# Side-chain replacements in a minibinder against a GGDEF domain protein

The target is a GGDEF domain-containing protein from Liquorilactobacillus nagelii, possibly just one domain of it. Its site combines strands that offer backbone hydrogen bonds, hydrophobic side chains on those strands and nearby helices, and a scattering of charges.

Target sequence: MMIDLDNFKRVNDQFGHLEGNHLLQAFAKKLRLYFEVRYHEKVRVFRFGGEEFCIVLKGVTIDDAYATIWEFEELLKKEDYLTTGGQSVVISFSGGIARADPENNIHEAIRNADAAVYLAKSNGRAQIICPDCSID

Starting binder, 67 residues: SRRERYREILERFLDIADELLEIAAGKSSPQFSFIFIFIKNPEPSDFDADFEILDRIKRELRAFILN

Modelled complex:
């Protein structure tokens, strides 16, 4: 069975709220470790909702950040979360990336990334959207 | 609604981030750059906004951005 974070309500409905919370904790732990090992003091991972996360990087290019989150998503597609009941679950997610600097309004940049995530999910694909990235 | 609460929390987070980045721009070297990666569920289930969590996030974000 494949379950993605984009439909987390279905995880709770099928496996119960306790298992859903365990899955989110496992996801958060993997996300934090993956970024902290690579970036050390240049990264902080915030969880500001049950299912929402923000990674903040300093001194890192937007293309490098994009590559890293893509690598993490590919890693998750190959690793199974094993439920308490022994069912194997593949985790996926959608995300948006924005750069903030003195010349850019951070509100506009983040709102654009947020809107891009919403559009990506309406197209039925888990994706990472980066409006400011190189598209090659 | 839950979508409306999510937007309110996001708006508050953006206000905090924008304020801190303006302070950092006034203090720091001419080149700073922060990358924000958002991972989102556009239809959050039983989401219960905890504004005390936002206060913790503000302190941590402040330390990260300004140091």
């Amino acid at each position: 069975m494949m379950i993605d974070l984009d439909n987390f309500k279905r995880v709770n409905d099928q496996f119960g709220h306790l298992e859903g919370n365990h899955l989110l904790q496992a996801f958060a732990k993997k996300l934090r470790l993956y970024f902290e090992v690579r970036y050390h003091e240049k990264v902080r991972v915030f969880r500001f909702g049950g299912e929402e996360f923000c990674i903040v990087l300093k001194g890192v290019t937007i293309d490098d950040a994009y590559a890293t989150i893509w690598e993490f998503e590919e890693l998750l597609k190959k690793e199974d979360y094993l439920t308490t009941g022994g069912q194997s679950v593949v985790i996926s997610f959608s995300g948006g990336i924005a750069r903030a600097d003195p010349e850019n309004n951070i509100h506009e940049a983040i709102r654009n990334a947020d809107a891009a995530v919403y559009l990506a999910k309406s197209n039925g694909r888990a994706q990472i959207i980066c409006p400011d990235c190189s598209i090659d | 609604s839950r979508r409306e609460r999510y937007r309110e929390i996001l708006e508050r987070f953006l206000d905090i981030a924008d304020e801190l980045l303006e302070i950092a721009a006034g203090k720091s070297s001419p080149q700073f750059s922060f990358i924000f990666i958002f991972i989102k569920n556009p239809e959050p289930s039983d989401f219960d906004a905890d504004f005390e969590i936002l206060d913790r996030i503000k302190r941590e974000l402040r330390a990260f951005i300004l140091n």

The binder has two helices and, between them in sequence, a strand that pairs with target backbone on both sides. All structures here are modeled, so every effect on binding is a prediction, not a measurement. Each round makes replacements in the baseline, the best binder so far.

## The strand and its flanking helices

Round 1 is p.Ser45Gln/p.Ile57Leu/p.Phe64Tyr. Binder Ser45 hydrogen-bonds to target Glu51, Ile57 rests on target Phe46 and Phe48, and Phe64 lies across target Lys42 to Arg44 and Val56 to Lys58. According to the structural model, the set greatly decreases binding. No reliable complex emerges, so the cause stays open.

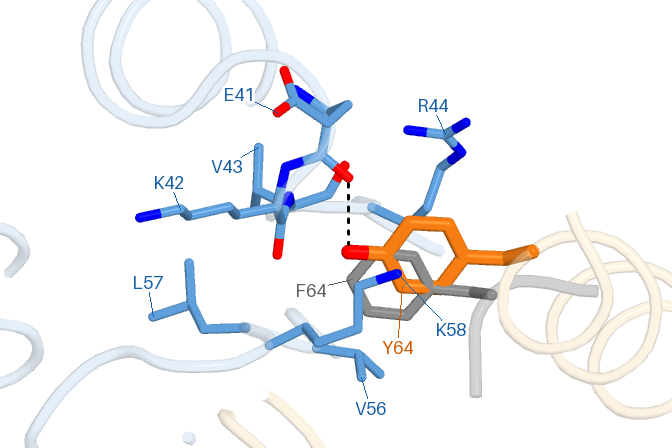
Binder p.Phe64Tyr, old side chain gray and new orange, with target residues including Arg44, Val56 and Lys58 in blue. Throughout, dashed lines are the polar contacts of just the one model drawn; the description keeps to bonds found in a majority of the models.

Round 2, p.Phe34Ile/p.Ile37Tyr, alters the strand, where Phe34 leans on target Lys58 and Ile37 sits among target Phe35, Ile55, Ile69 and Ile97. Predicted binding is impaired. The variant's placement is uncertain, though tyrosine may be too large and polar for that hydrophobic cluster.

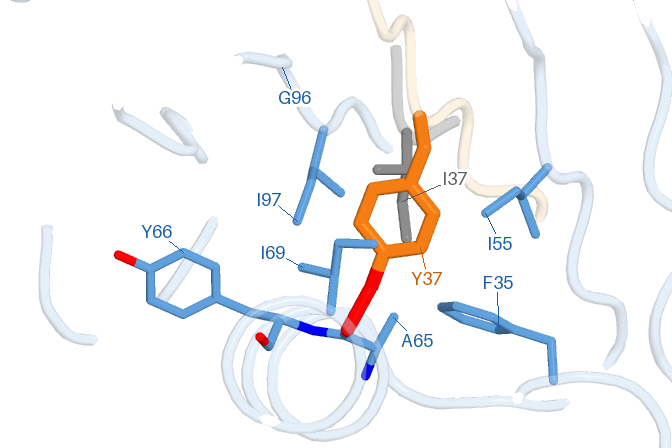
Binder p.Ile37Tyr among target Phe35, Ile55, Ile69 and Ile97.

Round 3 brings p.Phe32Asp/p.Phe36Gln. Loop residue Phe32 touches target Pro102, while strand residue Phe36 meets target Cys54, Val56, Ala100 and Ile106. It would seem that the pair leaves predicted affinity much lower. Without a dependable structure, lost hydrophobic packing at position 36 is only a plausible reason.

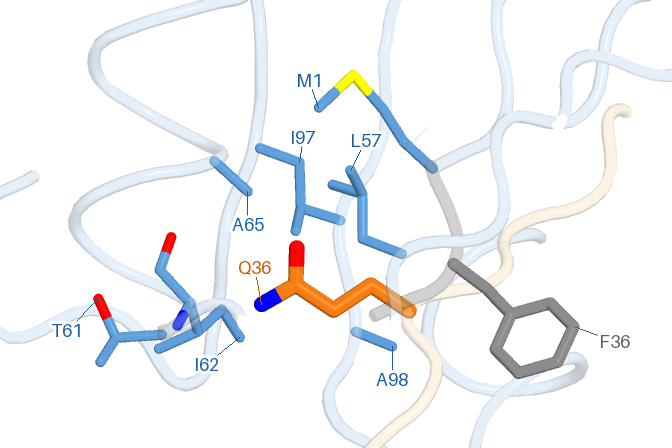
Binder p.Phe36Gln with target Leu57, Ile97 and Ala98.

Round 4 is p.Glu11Asp/p.Ile35Phe/p.Leu61Phe. First-helix Glu11 grazes target His107, Ile35 nestles against target Leu57, Ile62 and Ala65, and second-helix Leu61 touches target Phe46. The variant's modeled grip loosens sharply. Its position is unresolved, but a ring at 35 could overcrowd the strand's surroundings.

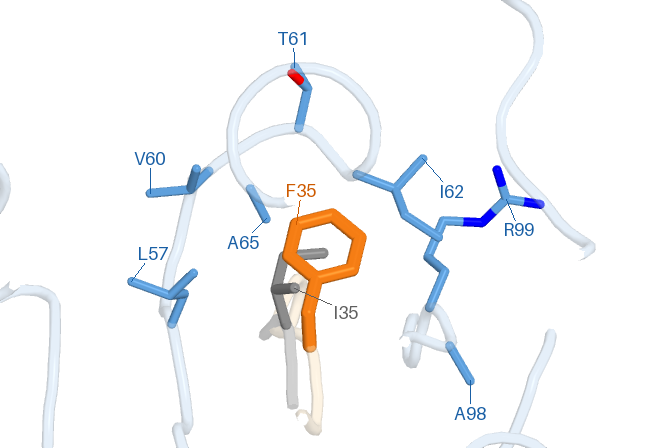
Binder p.Ile35Phe beside target Leu57, Ile62 and Ala65.

Round 5, p.Phe36Trp/p.Lys40Leu, enlarges the ring beside target Val56 and removes a lysine that forms a salt bridge with target Asp114. In the structural model, this decreases binding. No trustworthy arrangement results, leaving crowding and the lost charge pair as possibilities.

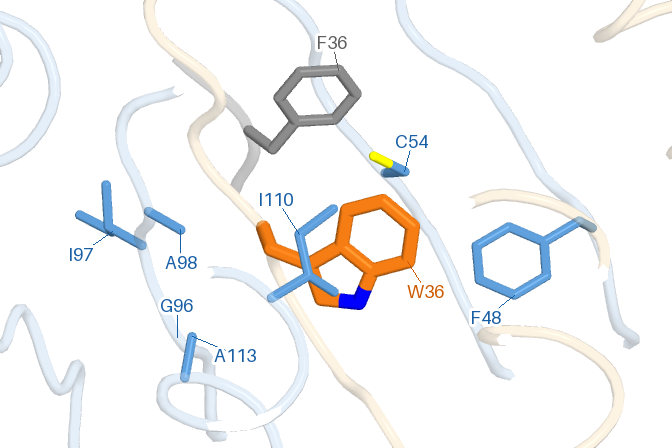
Binder p.Phe36Trp, laid onto the earlier pose, near target Phe48, Cys54 and Ile110.

Round 6 tries p.Leu10Phe/p.Phe13Ile/p.Ser45His. Binder Leu10 has no consistent partner, Phe13 touches target Cys54, and Ser45 bonds to target Glu51. Computed binding is impaired. The complex is too uncertain to show why.

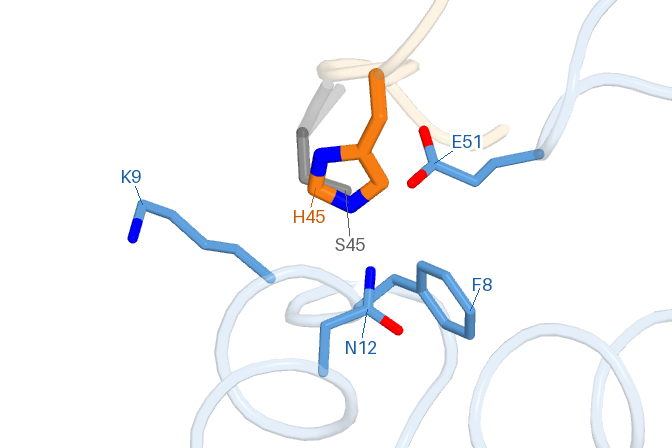
Binder p.Ser45His, laid onto the earlier pose, near target Phe8, Asn12 and Glu51.

Round 7 is p.Ile35Asn/p.Phe38His/p.Leu61Thr. Binder Ile35 adjoins target Ile62 and Ala65, Phe38 meets target Phe48, Cys54 and Ile110, and Leu61 touches target Phe46. Predicted affinity appears far lower. The model settles on no clear complex, but making these hydrophobic positions more polar probably makes them costlier to bury.

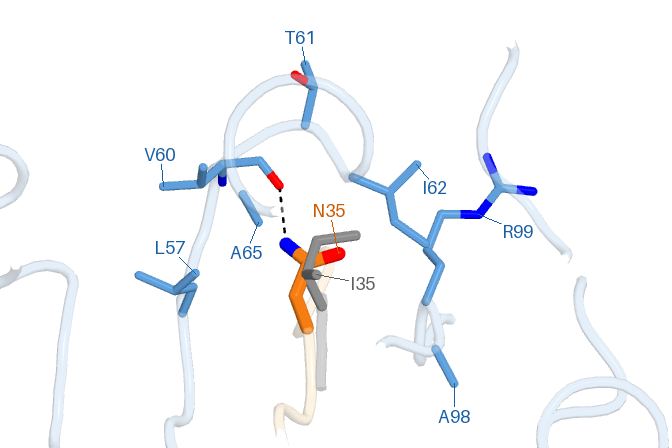
Binder p.Ile35Asn beside target Leu57, Ile62 and Ala65.

Round 8 applies p.Phe32Glu/p.Ile35Val/p.Phe47Trp, still to the starting design. Loop residues Phe32 and Phe47 touch target Pro102 and Gly49 respectively, and Ile35 pairs with the backbone of target Leu57. The predicted grip tightens, and this variant becomes the baseline. Binder Glu32 now lies against target Lys58, Val35 keeps the backbone bond and contact with target Ile62 and Ala65, and Trp47 finds no lasting partner. Valine suits a strand and glutamate may suit the neighboring positive charge, but their contributions cannot be separated.

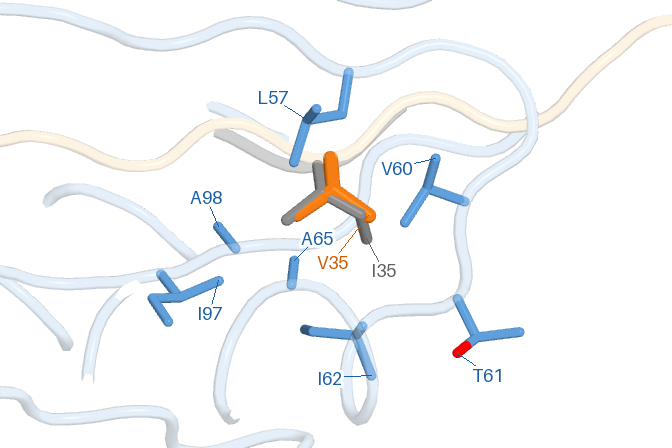
Binder p.Ile35Val with target Leu57, Ile62 and Ala65.

## The strand's ends and neighboring contacts

Round 9 is p.Glu32Lys/p.Glu43Met/p.Ile57Val. Binder Glu32 touches target Lys58, loop residue Glu43 has no regular partner, and Ile57 covers target Phe46 and Phe48. According to the model, the set decreases binding. Binder Met43 reaches target Phe8 and Val57 keeps its partners, but Lys32 shifts to target Pro102 and binder Ser33 loses its backbone bond to target Gly59. Repulsion from target Lys58 may unsettle the entry to the strand.

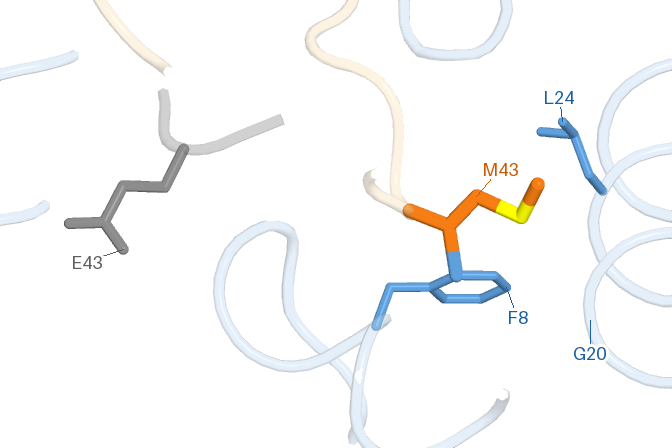
Binder p.Glu43Met, with the old binder laid onto the new pose, near target Phe8, Gly20 and Leu24.

Round 10, p.Lys40Arg/p.Asn41Val, changes the strand's far end, where Lys40 pairs with target Asp114 and Asn41 hydrogen-bonds to target Asp6 and Glu51. Predicted binding is improved, and both replacements carry forward. Binder Arg40 forms a salt bridge with target Glu52, though it sits near the like charge of target Lys121. Binder Val41 meets target Leu24 and Phe27 and makes a backbone bond with target Glu51, which suggests better strand pairing and hydrophobic burial.

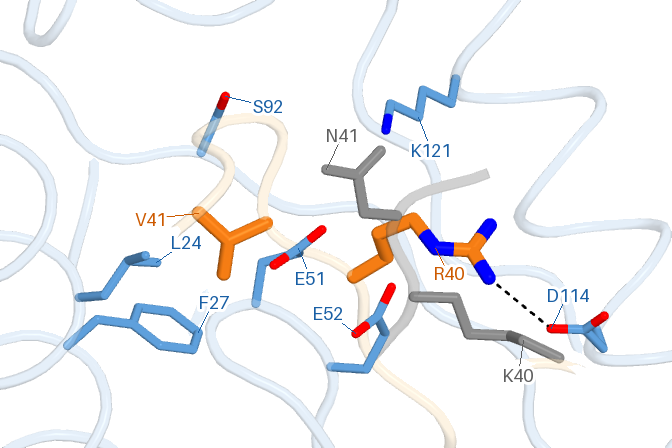
Binder p.Lys40Arg/p.Asn41Val with target Leu24, Phe27, Glu52 and Asp114.

Round 11 tries p.Leu14Arg/p.Arg56Asn in the helices. Binder Leu14 rests on target His107 and Ile110, while Arg56 has no persistent contact. It would seem that computed affinity ends up lower. Binder Arg14 gains a salt bridge to target Asp114 but leaves target His107, and the bridge from binder Arg2 to target Glu51 disappears. The new charge pair may not repay those losses.

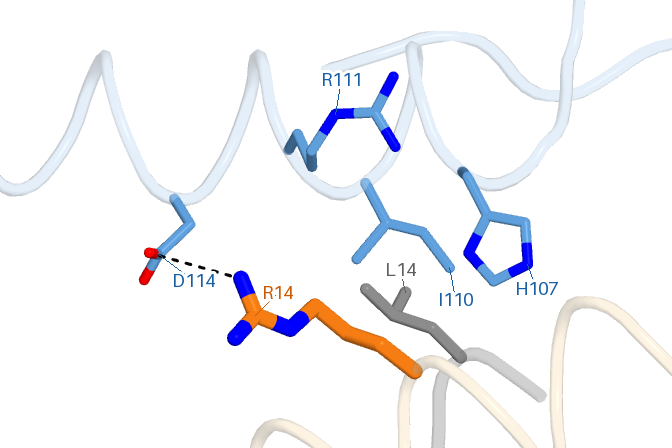
Binder p.Leu14Arg facing target His107, Ile110 and Asp114.

Round 12 is p.Phe34Met/p.Pro42Leu. Binder Phe34 lies along target Lys58 and shares a backbone bond with target Ala100, while Pro42 only brushes target Phe8, Ser92, Phe93 and Lys121. The modeled grip loosens greatly. Binder Met34 keeps the same partners and Leu42 reaches target Leu5, but the first helix gives up contacts, including Arg2 with target Glu51 and Arg3 with target Tyr118. The local contacts hardly explain so large a drop.

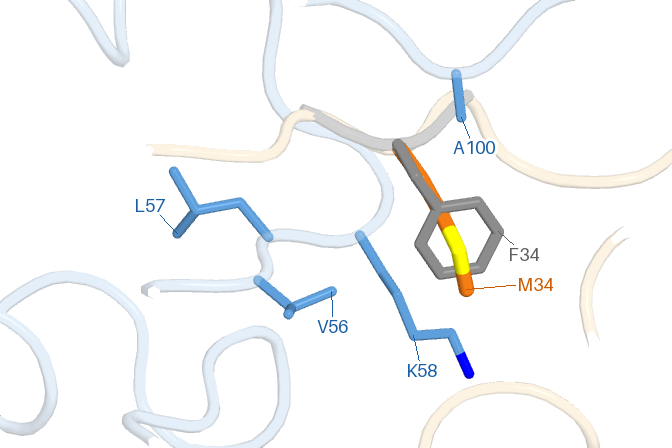
Binder p.Phe34Met beside target Val56, Lys58 and Ala100.

Round 13, p.Phe34Met/p.Pro44Gln, again replaces the ring beside target Lys58, along with a loop proline whose backbone bonds to target Asn12. The structural model shows a large decrease in binding. Binder Gln44 adds contacts with target Asp6, Phe8 and Lys9, while binder Glu43 loses target Asn12 and the binder's Arg2 bridge breaks again. Methionine at 34, shared with round 12, is a suspect: a flexible chain may substitute poorly for a flat ring. Both rounds also remove a proline, however.

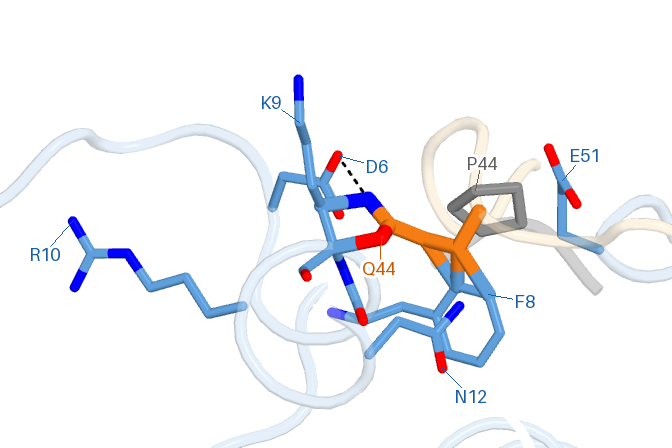
Binder p.Pro44Gln near target Asp6, Phe8, Lys9 and Asn12.

Round 14 brings p.Glu32Tyr/p.Ile39Met. Binder Glu32 touches target Lys58, and strand residue Ile39 sits among target Phe27, Leu31, Phe53, Ile55 and Phe93. Binding is predicted to be impaired. Binder Tyr32 stays on the lysine without a complementary charge, Met39 trades packing with target Phe53 for target Ile69, and Arg40 loses its bridge to target Glu52. Either the missing charge or the loss of isoleucine's strand-favoring branch could matter.

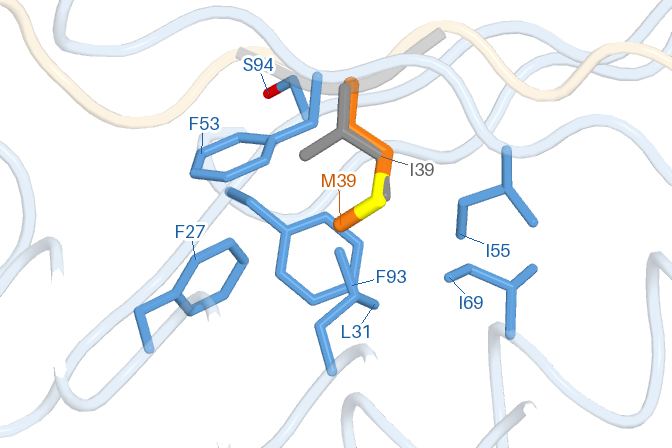
Binder p.Ile39Met among target Phe27, Leu31, Phe53 and Ile69.

## The helix faces, mid-strand and following loop

Round 15 is p.Ile9Leu/p.Pro42Tyr/p.Phe64Leu. Binder Ile9 lacks a stable contact, Pro42 skims target Ser92 and its surroundings, and Phe64 covers target Lys42 to Arg44, Val56 and Lys58. The set appears to leave predicted affinity higher, and it becomes the baseline. Binder Leu9 reaches target Phe48, and Leu64 keeps most of the ring's partners. Binder Tyr42 hydrogen-bonds to target Ser94 and pairs with the backbone of target Ser92. Unlike proline, tyrosine has a backbone NH and a hydroxyl; since leucine at 42 makes neither bond, the side chain may matter too. No single replacement can take the credit.

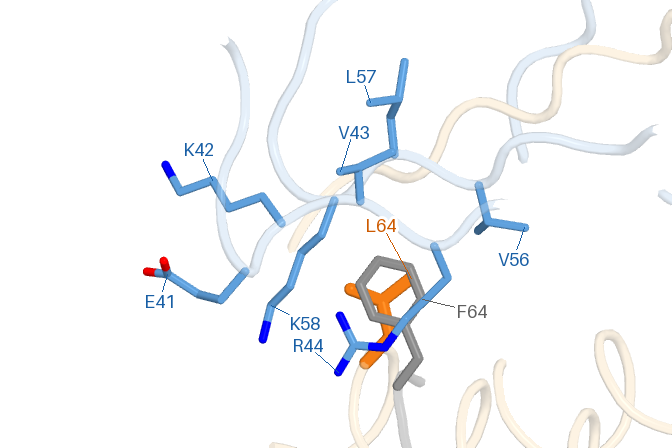
Binder p.Phe64Leu against target Lys42, Arg44, Val56 and Lys58.

Round 16 tries p.Leu10Val/p.Asp15Glu/p.Arg40Ala. Binder Leu10 touches target Asp114, Asp15 hydrogen-bonds to target His107, and Arg40 bridges to target Glu52. The computed grip neither tightens nor loosens appreciably, so the baseline stands. Binder Val10 meets target Phe48, Glu15 disengages, and Ala40 keeps only the backbone bond to target Ser94. These polar side-chain contacts may be worth little, unless new packing offsets their loss.

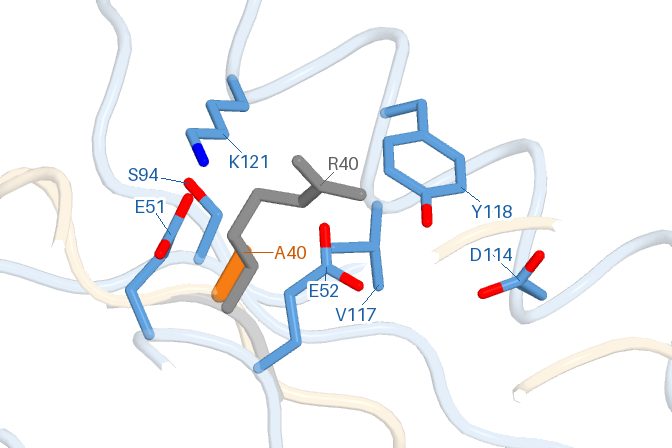
Binder p.Arg40Ala near target Glu52, Ser94 and Tyr118.

Round 17 is p.Arg3Gln/p.Phe36Val. Binder Arg3 hydrogen-bonds to target Tyr118, and Phe36 lies among target Val56, Ala100 and Ile110. According to the model, the pair decreases binding steeply. No credible complex is available to inspect, but valine may leave the ring's space underfilled.

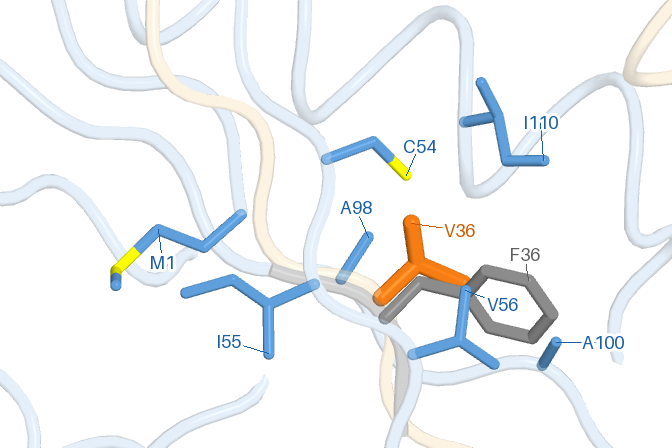
Binder p.Phe36Val with target Val56, Ala100 and Ile110.

Round 18 applies p.Phe13Ile/p.Phe36Ile/p.Ser45Ala. Binder Phe13 touches target Phe46, Phe48 and Cys54, Phe36 sits as in round 17, and Ser45 adjoins target Gly50 and Glu51. Modeled binding is severely impaired. The binder's placement is doubtful, but the result suggests that hydrophobicity alone cannot stand in for one or both rings.

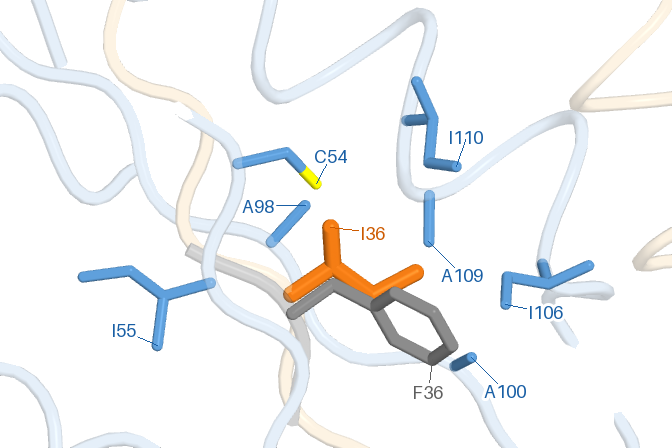
Binder p.Phe36Ile with target Cys54, Ala100, Ile106 and Ile110.

Round 19, p.Glu43Leu/p.Trp47Glu, changes the loop after the strand. Binder Glu43 lies against target Val11, Gly20, Leu23 and Leu24 and bonds to target Asn12, while Trp47 rests on target Arg47. It would seem that the pair leaves predicted affinity higher, and both replacements are kept. Binder Leu43 settles among target Leu23, Leu24 and Ile91, and Glu47 forms a salt bridge with target Arg47. Each plausibly matches its surroundings better, though neither is tested alone.

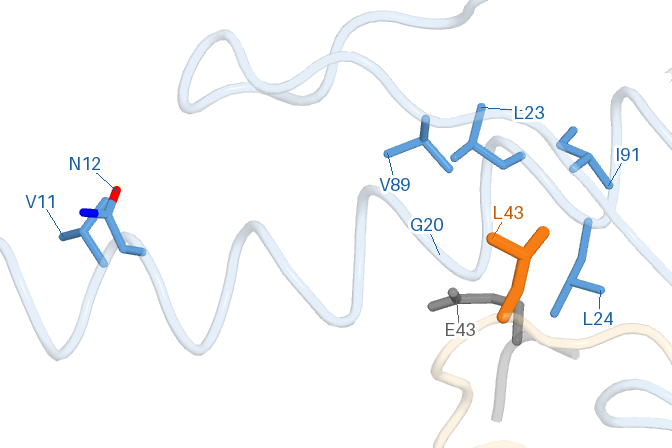
Binder p.Glu43Leu beside target Leu23, Leu24 and Ile91.

## The whole interface

The best design comes from round 19 and accumulates the replacements of rounds 8, 10, 15 and 19, with Glu47 superseding Trp47. Its predicted binding is far better than that of the starting design, and its interface is modeled with confidence.

Final binder: SRRERYRELLERFLDIADELLEIAAGKSSPQESFVFIFIRVYLPSDEDADFEILDRIKRELRALILN

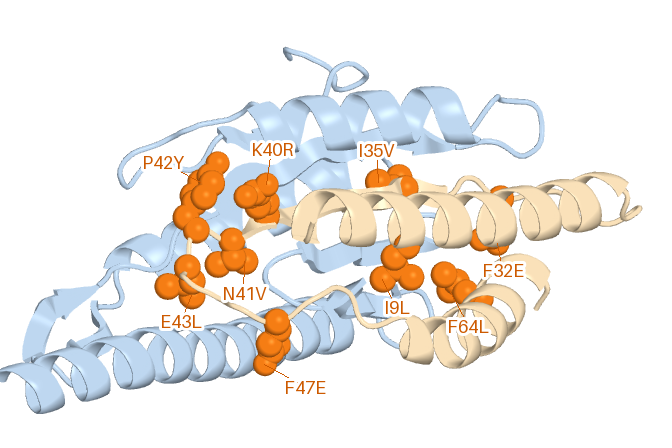
The final complex, target pale blue and binder pale orange, with side chains that differ from the start as orange spheres.

The predictions favor a binder whose residues 33 to 42 pair with target backbone on both sides, around a hydrophobic core. Phenylalanine is preferred at 34, 36 and 38, and branched valine or isoleucine at 35, 37, 39 and 41. In the loops, they favor tyrosine at 42, leucine at 43, and glutamates at 32 and 47, near target Lys58 and Arg47. The binder's helices add hydrophobic cover: Leu9, Phe13, Ile57 and Leu61 over the patch of target Phe46 and Phe48, Leu14 on target Ile110, and Leu64 by target Val56. Binder side chains at 15 and 40 seem more negotiable.

Because replacements come in groups, these preferences are inferences. With that caution, the predictions argue against replacing the binder's Phe36, giving up its rings at 13 or 34, putting bulky or polar residues at 35 or 37, and placing positive charge at 14 or 32.